# Side-chain swaps in a minibinder for a Bacteroidota acyltransferase

A tryptophan is the only aromatic residue at the binding site on this Bacteroidota acyltransferase. It sits in a loop near a short, mostly hydrophobic strand.

Target sequence: MKRLLQIFSSSQLIRPVSKLILYTIGFLERIWSNIKYRALVHECSNSICHFTTEIKYGENIKVGKDTRIGKNCTLGGKGGITIGRNVVLSKFVTIETAGLDLAEGPPYNHHIAKPIFIEDGVWIGTNSSVLSGITIGKNSIIGAGVVVTKDIPANSIIVGLGNRNLK

The starting 70-residue minibinder: MSDAEKLAKALTDEELEKALKPLGGVVVMSIDYYFELAKKHGVPAAERPEDMVEAHLAVLDEYLRRKAAQ

A model of the two together, with the target as the first chain:
């Protein structure tokens, strides 16, 4: 009885069996990613999205062909998200259309949602966020760790200051 | 030294200031201006988004380095 367990626990069998299991899991994750994405996002053309990405209000989200949405992103589509063709969202990117309405003053208990537009060919780096009502112009490149608070012109490269001071 | 660093060190102070446009907590550089500078200074232009971001960061770091040396 224990002999088969001892053979499997040896380093000679654990590595190849573990690699096969990892390959199989990876294949199943790709299938699940496609199923989840197609179920939640009505207009997703020939784009792909990793299953770890949270999709809210997917009926309000449109994604153009050849776009890739990476791992652990958040798509908050309450106000509408339009993502063009050939867009790349890296890991941990947040696209959130919902926000708190401050215009009426306290108490701040009203929420508004404004559409976000990410035009064709945009690349958004890891751990960046796009706030409600923002348009990112075509072919623009957003560096990692950026919070986009204003519309971005087409053909622009954006970086955050990090620990830098322009003073 | 990377192509990003070579380009940044070759820029004049005027080119550095023109390339770096503050906007709501970020720094914006025109992709068209980046290509113009790379051509003018004889440095191969970046082909991948990651390399263009590195080029932008190198320009920003060089600007800050020159300001600190005043």
């Amino acid at each position: 009885m224990k002999r088969l367990l001892q053979i499997f626990s040896s380093s000679q069998l654990i590595r190849p069996v573990s690699k096969l299991i990892l390959y199989t899991i990876g294949f199943l994750e790709r299938i699940w990613s496609n199923i989840k994405y197609r179920a939640l996002v009505h207009e997703c053309s020939n784009s792909i999205c990793h299953f770890t990405t949270e999709i809210k209000y997917g009926e309000n989200i449109k994604v153009g062909k050849d776009t890739r949405i990476g791992k652990n992103c958040t798509l908050g589509g309450k106000g509408g998200i339009t993502i063009g063709r050939n867009v790349v969202l890296s890991k941990f990117v947040t696209i959130e259309t919902a926000g708190l309405d401050l215009a009426e003053g306290p108490p701040y208990n009203h929420h508004i949602a404004k559409p976000i537009f990410i035009e064709d060919g945009v690349w958004i780096g890891t751990n960046s966020s796009v706030l409600s009502g923002i348009t990112i112009g075509k072919n623009s490149i957003i560096g990692a760790g950026v919070v986009v608070t204003k519309d971005i012109p087409a053909n622009s490269i954006i970086v955050g200051l990090g620990n830098r001071n322009l003073k | 030294m990377s192509d990003a660093e070579k380009l940044a060190k070759a820029l004049t102070d005027e080119e550095l200031e023109k390339a770096l446009k503050p906007l709501g907590g970020v720094v914006v550089m025109s992709i068209d201006y980046y290509f113009e500078l790379a051509k003018k200074h004889g440095v191969p232009a970046a082909e991948r988004p990651e390399d263009m971001v590195e080029a932008h960061l190198a320009v920003l770091d060089e600007y800050l380095r020159r300001k600190a040396a005043q």

None of these binders has been made or tested; all structures and outcomes are computed.

The binder's second strand pairs with the target's Ile157 and Val159, while its fourth helix runs from the target's Trp123 to Arg164 and Leu166. Each trial makes one swap in the best design so far and is compared with it. Only improvements are carried forward.

## Trial 1: Met29Phe

What does an aromatic ring do in the binder's second strand?

Result: The prediction is essentially unchanged. Phe29 keeps methionine's backbone hydrogen bonding with target Ile157 and adds packing against Val159. However, binder His56 loses its hydrogen bond and some packing, which may cancel the gain.

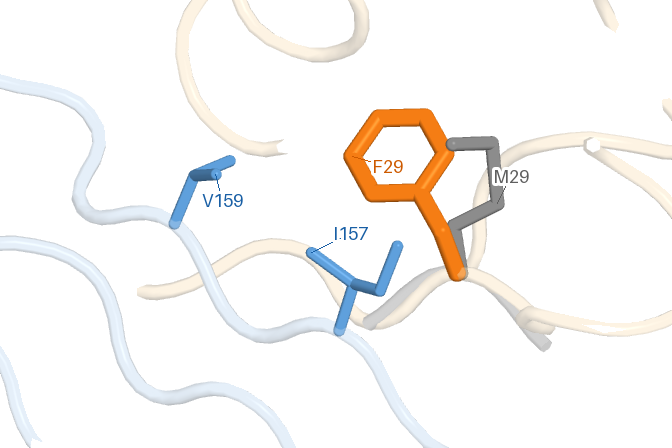
Met29Phe beside target Ile157 and Val159, with the old side chain gray, the new one orange and target residues blue. Dashes in these pictures mark polar contacts in a single prediction; the text counts only contacts that most of the models share.

## Trial 2: Asp61Tyr

How does tyrosine compare with aspartate in the fourth helix?

Result: It underperforms in silico. Asp61 forms a salt bridge with target Arg164, which neutral tyrosine cannot reproduce. The variant has no reliable predicted placement.

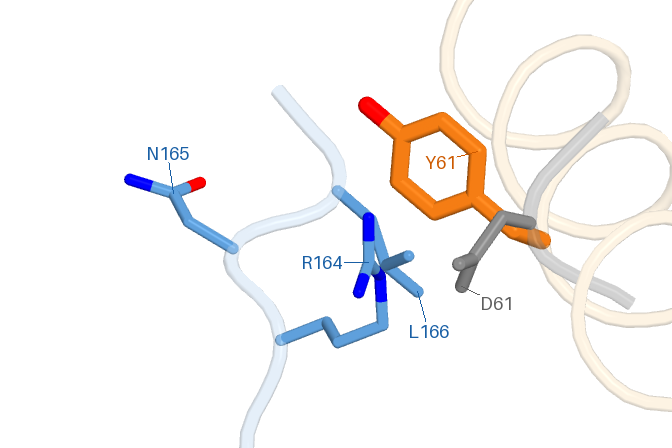
Asp61Tyr with target Arg164, Asn165 and Leu166.

## Trial 3: Met29His

What happens with histidine in the second strand?

Result: The design comes out far behind in the prediction, and its docking is uncertain. Methionine's link to target Ile157 is through the backbone, but the side chain apparently matters too: a polar ring may suit these hydrophobic surroundings poorly.

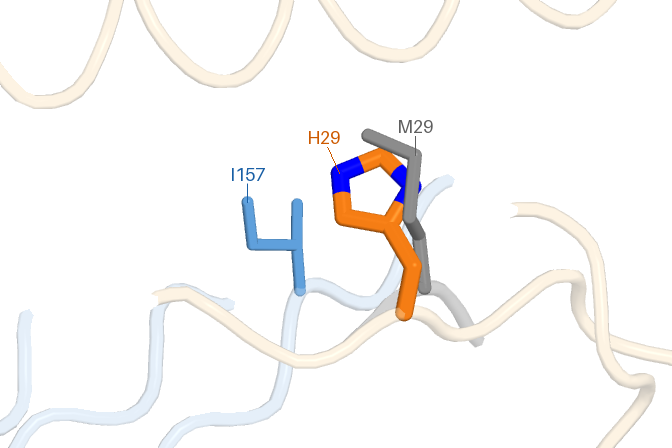
Met29His beside target Ile157.

## Trial 4: Met52Trp

How does the largest side chain fare in the fourth helix?

Result: The variant is inferior by the score. Flexible Met52 rests against target Ile141. A rigid indole may not fit there, though the modelled complex is too uncertain to tell.

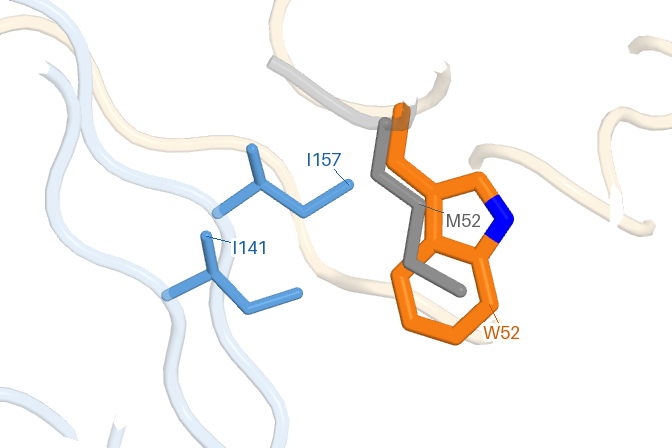
Met52Trp with target Ile141 and Ile157.

## Trial 5: Pro49Ala

What follows from exchanging this helix proline for alanine?

Result: The two designs come out about level. Both residues pack against target Trp123 and Ile141, suggesting that a small nonpolar group suffices. Proline stays.

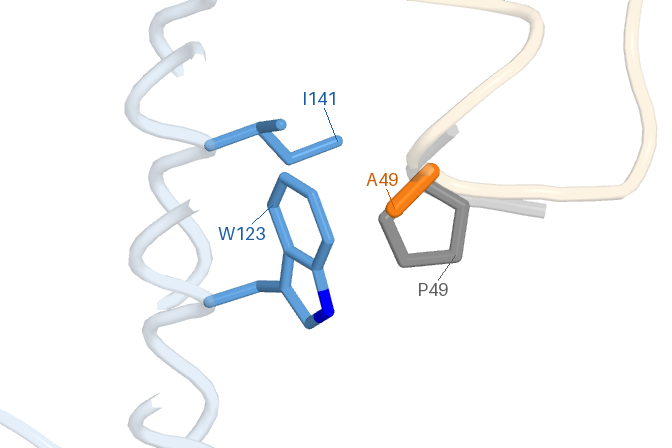
Pro49Ala with target Trp123 and Ile141.

## Trial 6: Asp61Ile

What about a branched hydrocarbon in place of the helix aspartate?

Result: It is predicted to bind more weakly, with no dependable placement. Like tyrosine, isoleucine cannot form the salt bridge to target Arg164, so lost charge plausibly explains both outcomes.

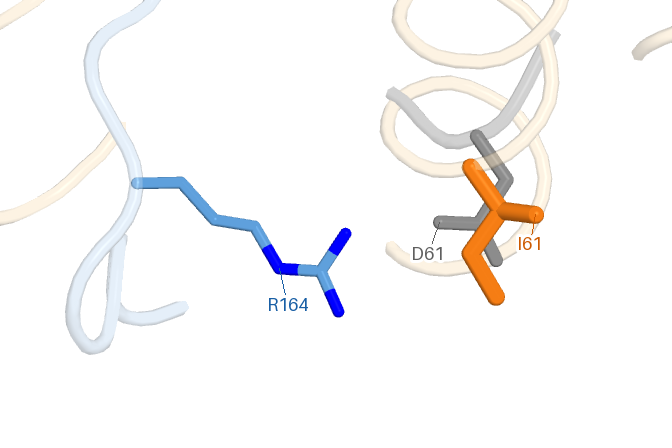
Asp61Ile beside target Arg164.

## Trial 7: Val28Ala

What does trimming a second-strand valine do?

Result: Alanine outperforms valine in silico and is carried forward. Val28 packs against target Ile158, whereas Ala28 only grazes Ile157 and Ile158. Contacts alone do not explain the gain; perhaps a smaller side chain lets the strands settle together.

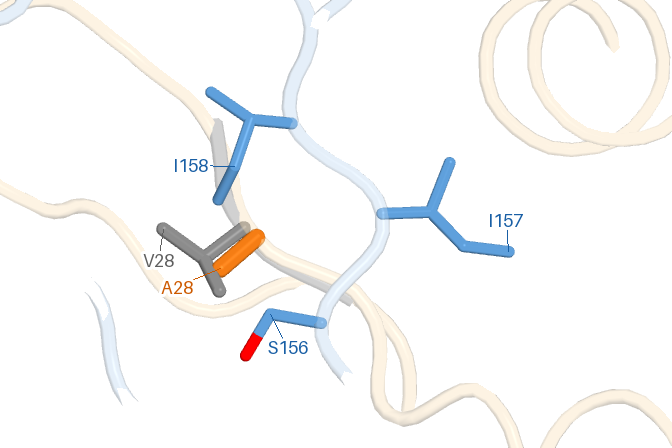
Val28Ala with target Ser156, Ile157 and Ile158.

## Trial 8: Ile31Tyr

How does tyrosine fare in the third helix?

Result: It comes out behind in the prediction. Tyr31 retains isoleucine's contacts with target Ile141 and Asn155 through Ile157, and adds a hydrogen bond to the Asn139 backbone. Yet binder Pro22 loses target Leu166, and binder His56 loses target Ile158. The larger ring may shift the binder, offsetting its local gain.

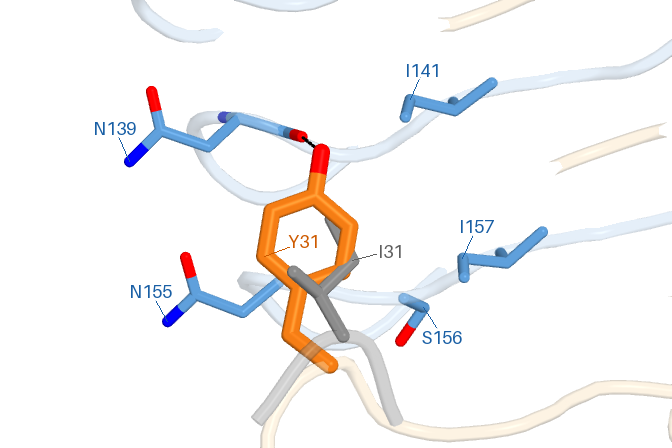
Ile31Tyr with target Asn139, Ile141, Asn155, Ser156 and Ile157.

## Trial 9: Val27Ser

What happens when a strand valine becomes small and polar?

Result: The design is far superior by the score and becomes the best design so far. Like valine, Ser27 pairs with the backbone of target Val159 and touches Leu161. The differences lie elsewhere: binder Leu20 and Leu60 gain packing on target Leu166 and Leu161 respectively, while binder Ile31 and His56 lose some. Removing valine's branch may let the binder seat more favorably.

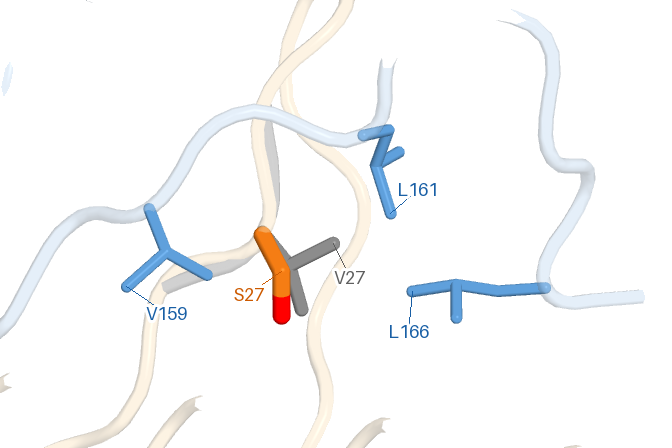
Val27Ser with target Val159, Leu161 and Leu166.

## Trial 10: Met52Phe

How does phenylalanine compare with the helix methionine?

Result: It underperforms in silico. Both residues contact target Ile141 and Ile157, but binder Leu20 now loses target Leu166, and binder Gly25 and Ser27 lose their contacts with target Leu161. As with tryptophan, a stiff ring may fit less well than a flexible chain.

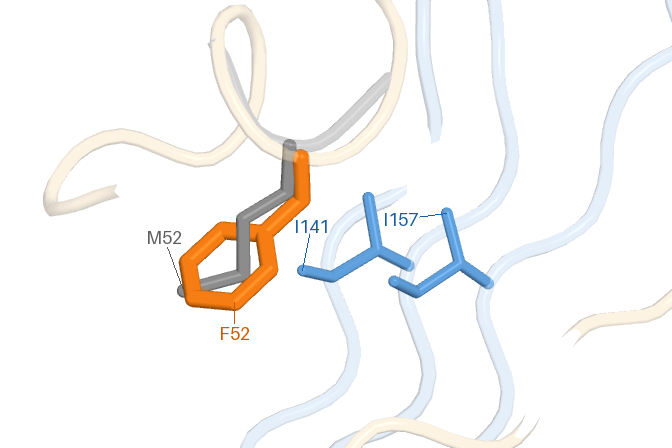
Met52Phe with target Ile141 and Ile157.

## Trial 11: Leu60Arg

What does a positive charge do at this helix position?

Result: Predicted binding is much weaker, and no trustworthy arrangement emerges. Leu60 packs against target Leu161. Arginine would bring charge to that hydrophobic contact, close to the target's own Arg164, and could be repelled.

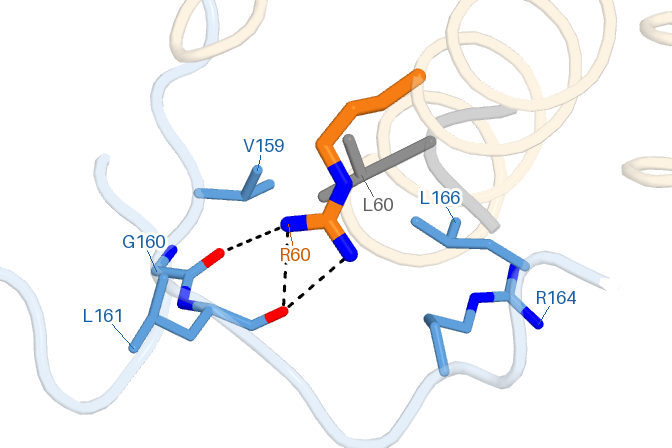
Leu60Arg with target Val159, Gly160, Leu161, Arg164 and Leu166.

## Trial 12: Val26Asn

How does an amide fare in the second strand?

Result: The variant is predicted to bind more tightly and is carried forward. Val26 packs against target Ile158 and Val159. Asn26 keeps the Ile158 contact and hydrogen-bonds to the backbone of target Val147, something valine's side chain cannot do. That bond probably helps. Binder Ile31 also regains target Ile141, although binder Tyr34 loses target Ile157.

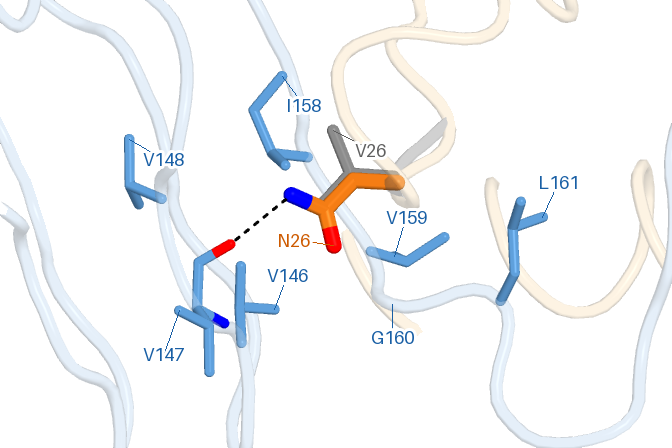
Val26Asn with target Val146 to Val148 and Ile158 to Leu161.

## Trial 13: Met29Asn

What does the same amide do farther along the strand?

Result: It is far inferior by the score. The placement is doubtful, so methionine's backbone pairing with target Ile157 may not survive. Considering phenylalanine and histidine too, this position appears to need a nonpolar side chain.

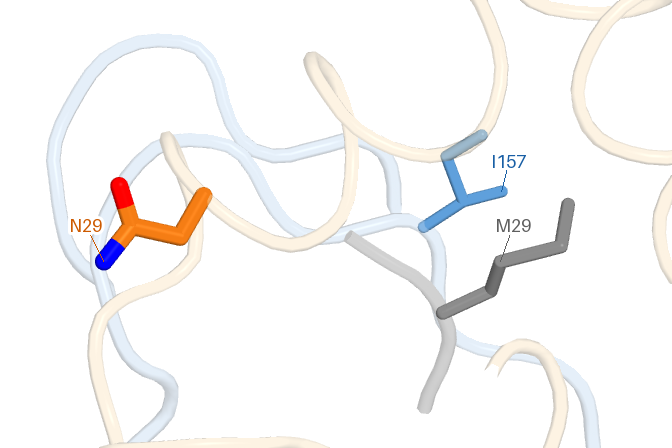
Met29Asn, laid onto the earlier design's pose, beside target Ile157.

## Trial 14: Ser30Pro

What happens with proline at the end of the second strand?

Result: The design falls far behind in the prediction. Both residues merely brush target Asn155, so direct contacts offer no explanation. Proline's constrained backbone and missing amide hydrogen may disturb the binder's strand.

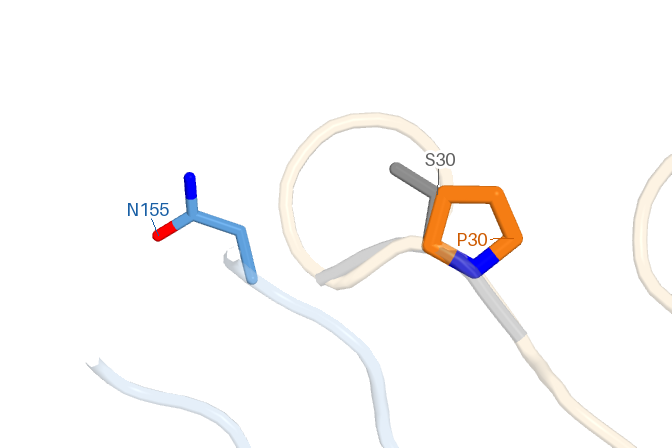
Ser30Pro beside target Asn155.

## Trial 15: Gly24Tyr

What follows from giving a loop glycine a large side chain?

Result: The variant underperforms by a wide margin in silico. Gly24's backbone hydrogen-bonds to target Thr149; Tyr24 loses that bond and leans on Lys150 instead. The loop may need a shape that glycine adopts more easily.

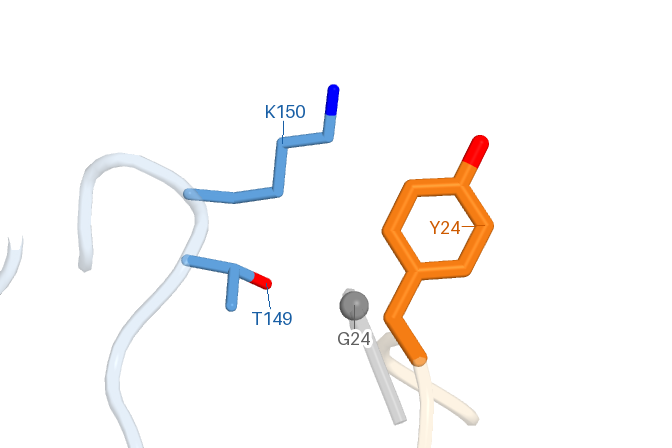
Gly24Tyr with target Thr149 and Lys150.

## Trial 16: Asn26Gln

What does lengthening the strand amide by one carbon do?

Result: Glutamine is predicted to bind more weakly. It keeps asparagine's hydrogen bond to target Val147 and packing on Ile158, and also reaches Val146 and Val159. However, binder Gly24 loses its bond to target Thr149, suggesting that the extra length displaces the neighboring loop.

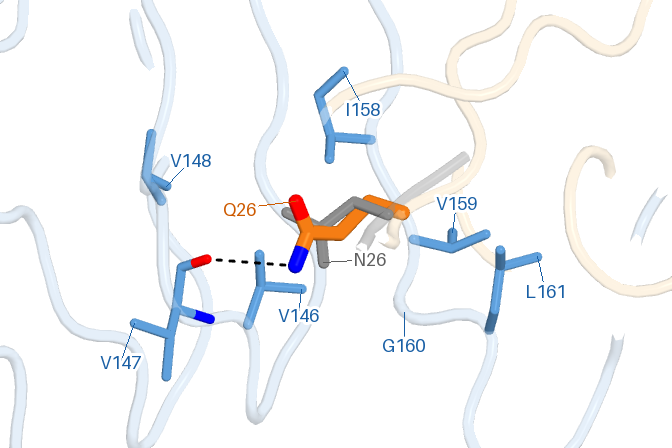
Asn26Gln with target Val146 to Val148 and Ile158 to Leu161.

## Trial 17: Ala28Phe

How does phenylalanine compare with the strand alanine?

Result: It is much inferior by the score. Where alanine makes only glancing contact, Phe28 packs against target Pro153, Ser156 and Ile158. Alanine outperforms both valine and phenylalanine in silico, so bulk here probably hinders the fit.

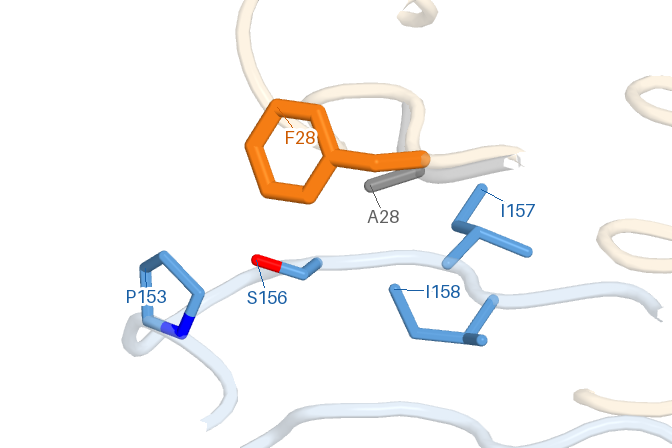
Ala28Phe with target Pro153, Ser156, Ile157 and Ile158.

## Trial 18: Glu50Tyr

What happens when a helix glutamate becomes aromatic?

Result: The design comes out well behind in the prediction. Both side chains pack against target Trp123, and the contacts leave the large drop unexplained.

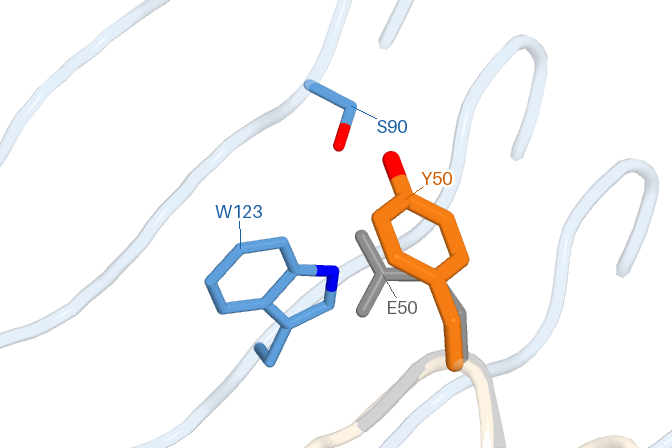
Glu50Tyr with target Ser90 and Trp123.

## The final design

The best design overall is Val26Asn+Val27Ser+Val28Ala. It far outperforms the starting design in silico, and its interface is modelled with confidence.

Final sequence: MSDAEKLAKALTDEELEKALKPLGGNSAMSIDYYFELAKKHGVPAAERPEDMVEAHLAVLDEYLRRKAAQ

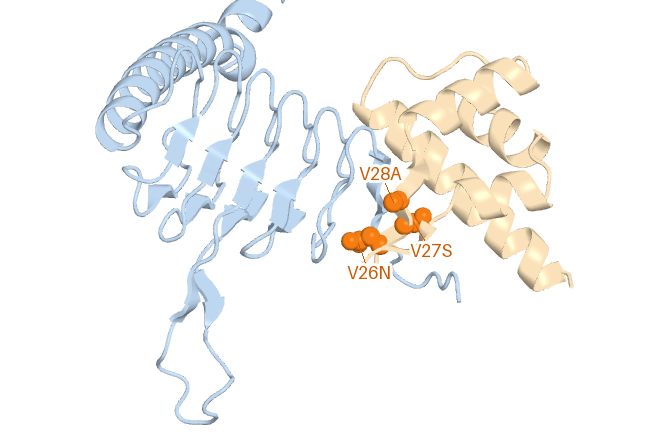
The final complex, with the target pale blue, the binder pale orange and side chains that differ from the start as orange spheres.

## What this target wants from a binder

The predictions favor backbone pairing, with binder positions 27, 29 and 31 meeting target Val159, Ile157 and Asn155. Side chains at 27 and 28 do best small: serine and alanine. Asparagine at 26 reaches the backbone of target Val147, and glycine at 24 preserves the bond to target Thr149. Position 29 favors nonpolar methionine or phenylalanine, and 31 prefers isoleucine to tyrosine.

Along the fourth helix, the predictions favor proline or alanine at 49 and glutamate at 50 against target Trp123, flexible methionine at 52, leucine at 60, and aspartate at 61 opposite target Arg164. Binder His56 also contacts the target strand, but is never swapped.

They disfavor aromatic residues at 24, 28, 50 and 52, polar residues at 29, proline at 30, arginine at 60 and loss of the charge at 61. Extra contacts at a swapped residue do not ensure tighter predicted binding, especially when contacts elsewhere are lost.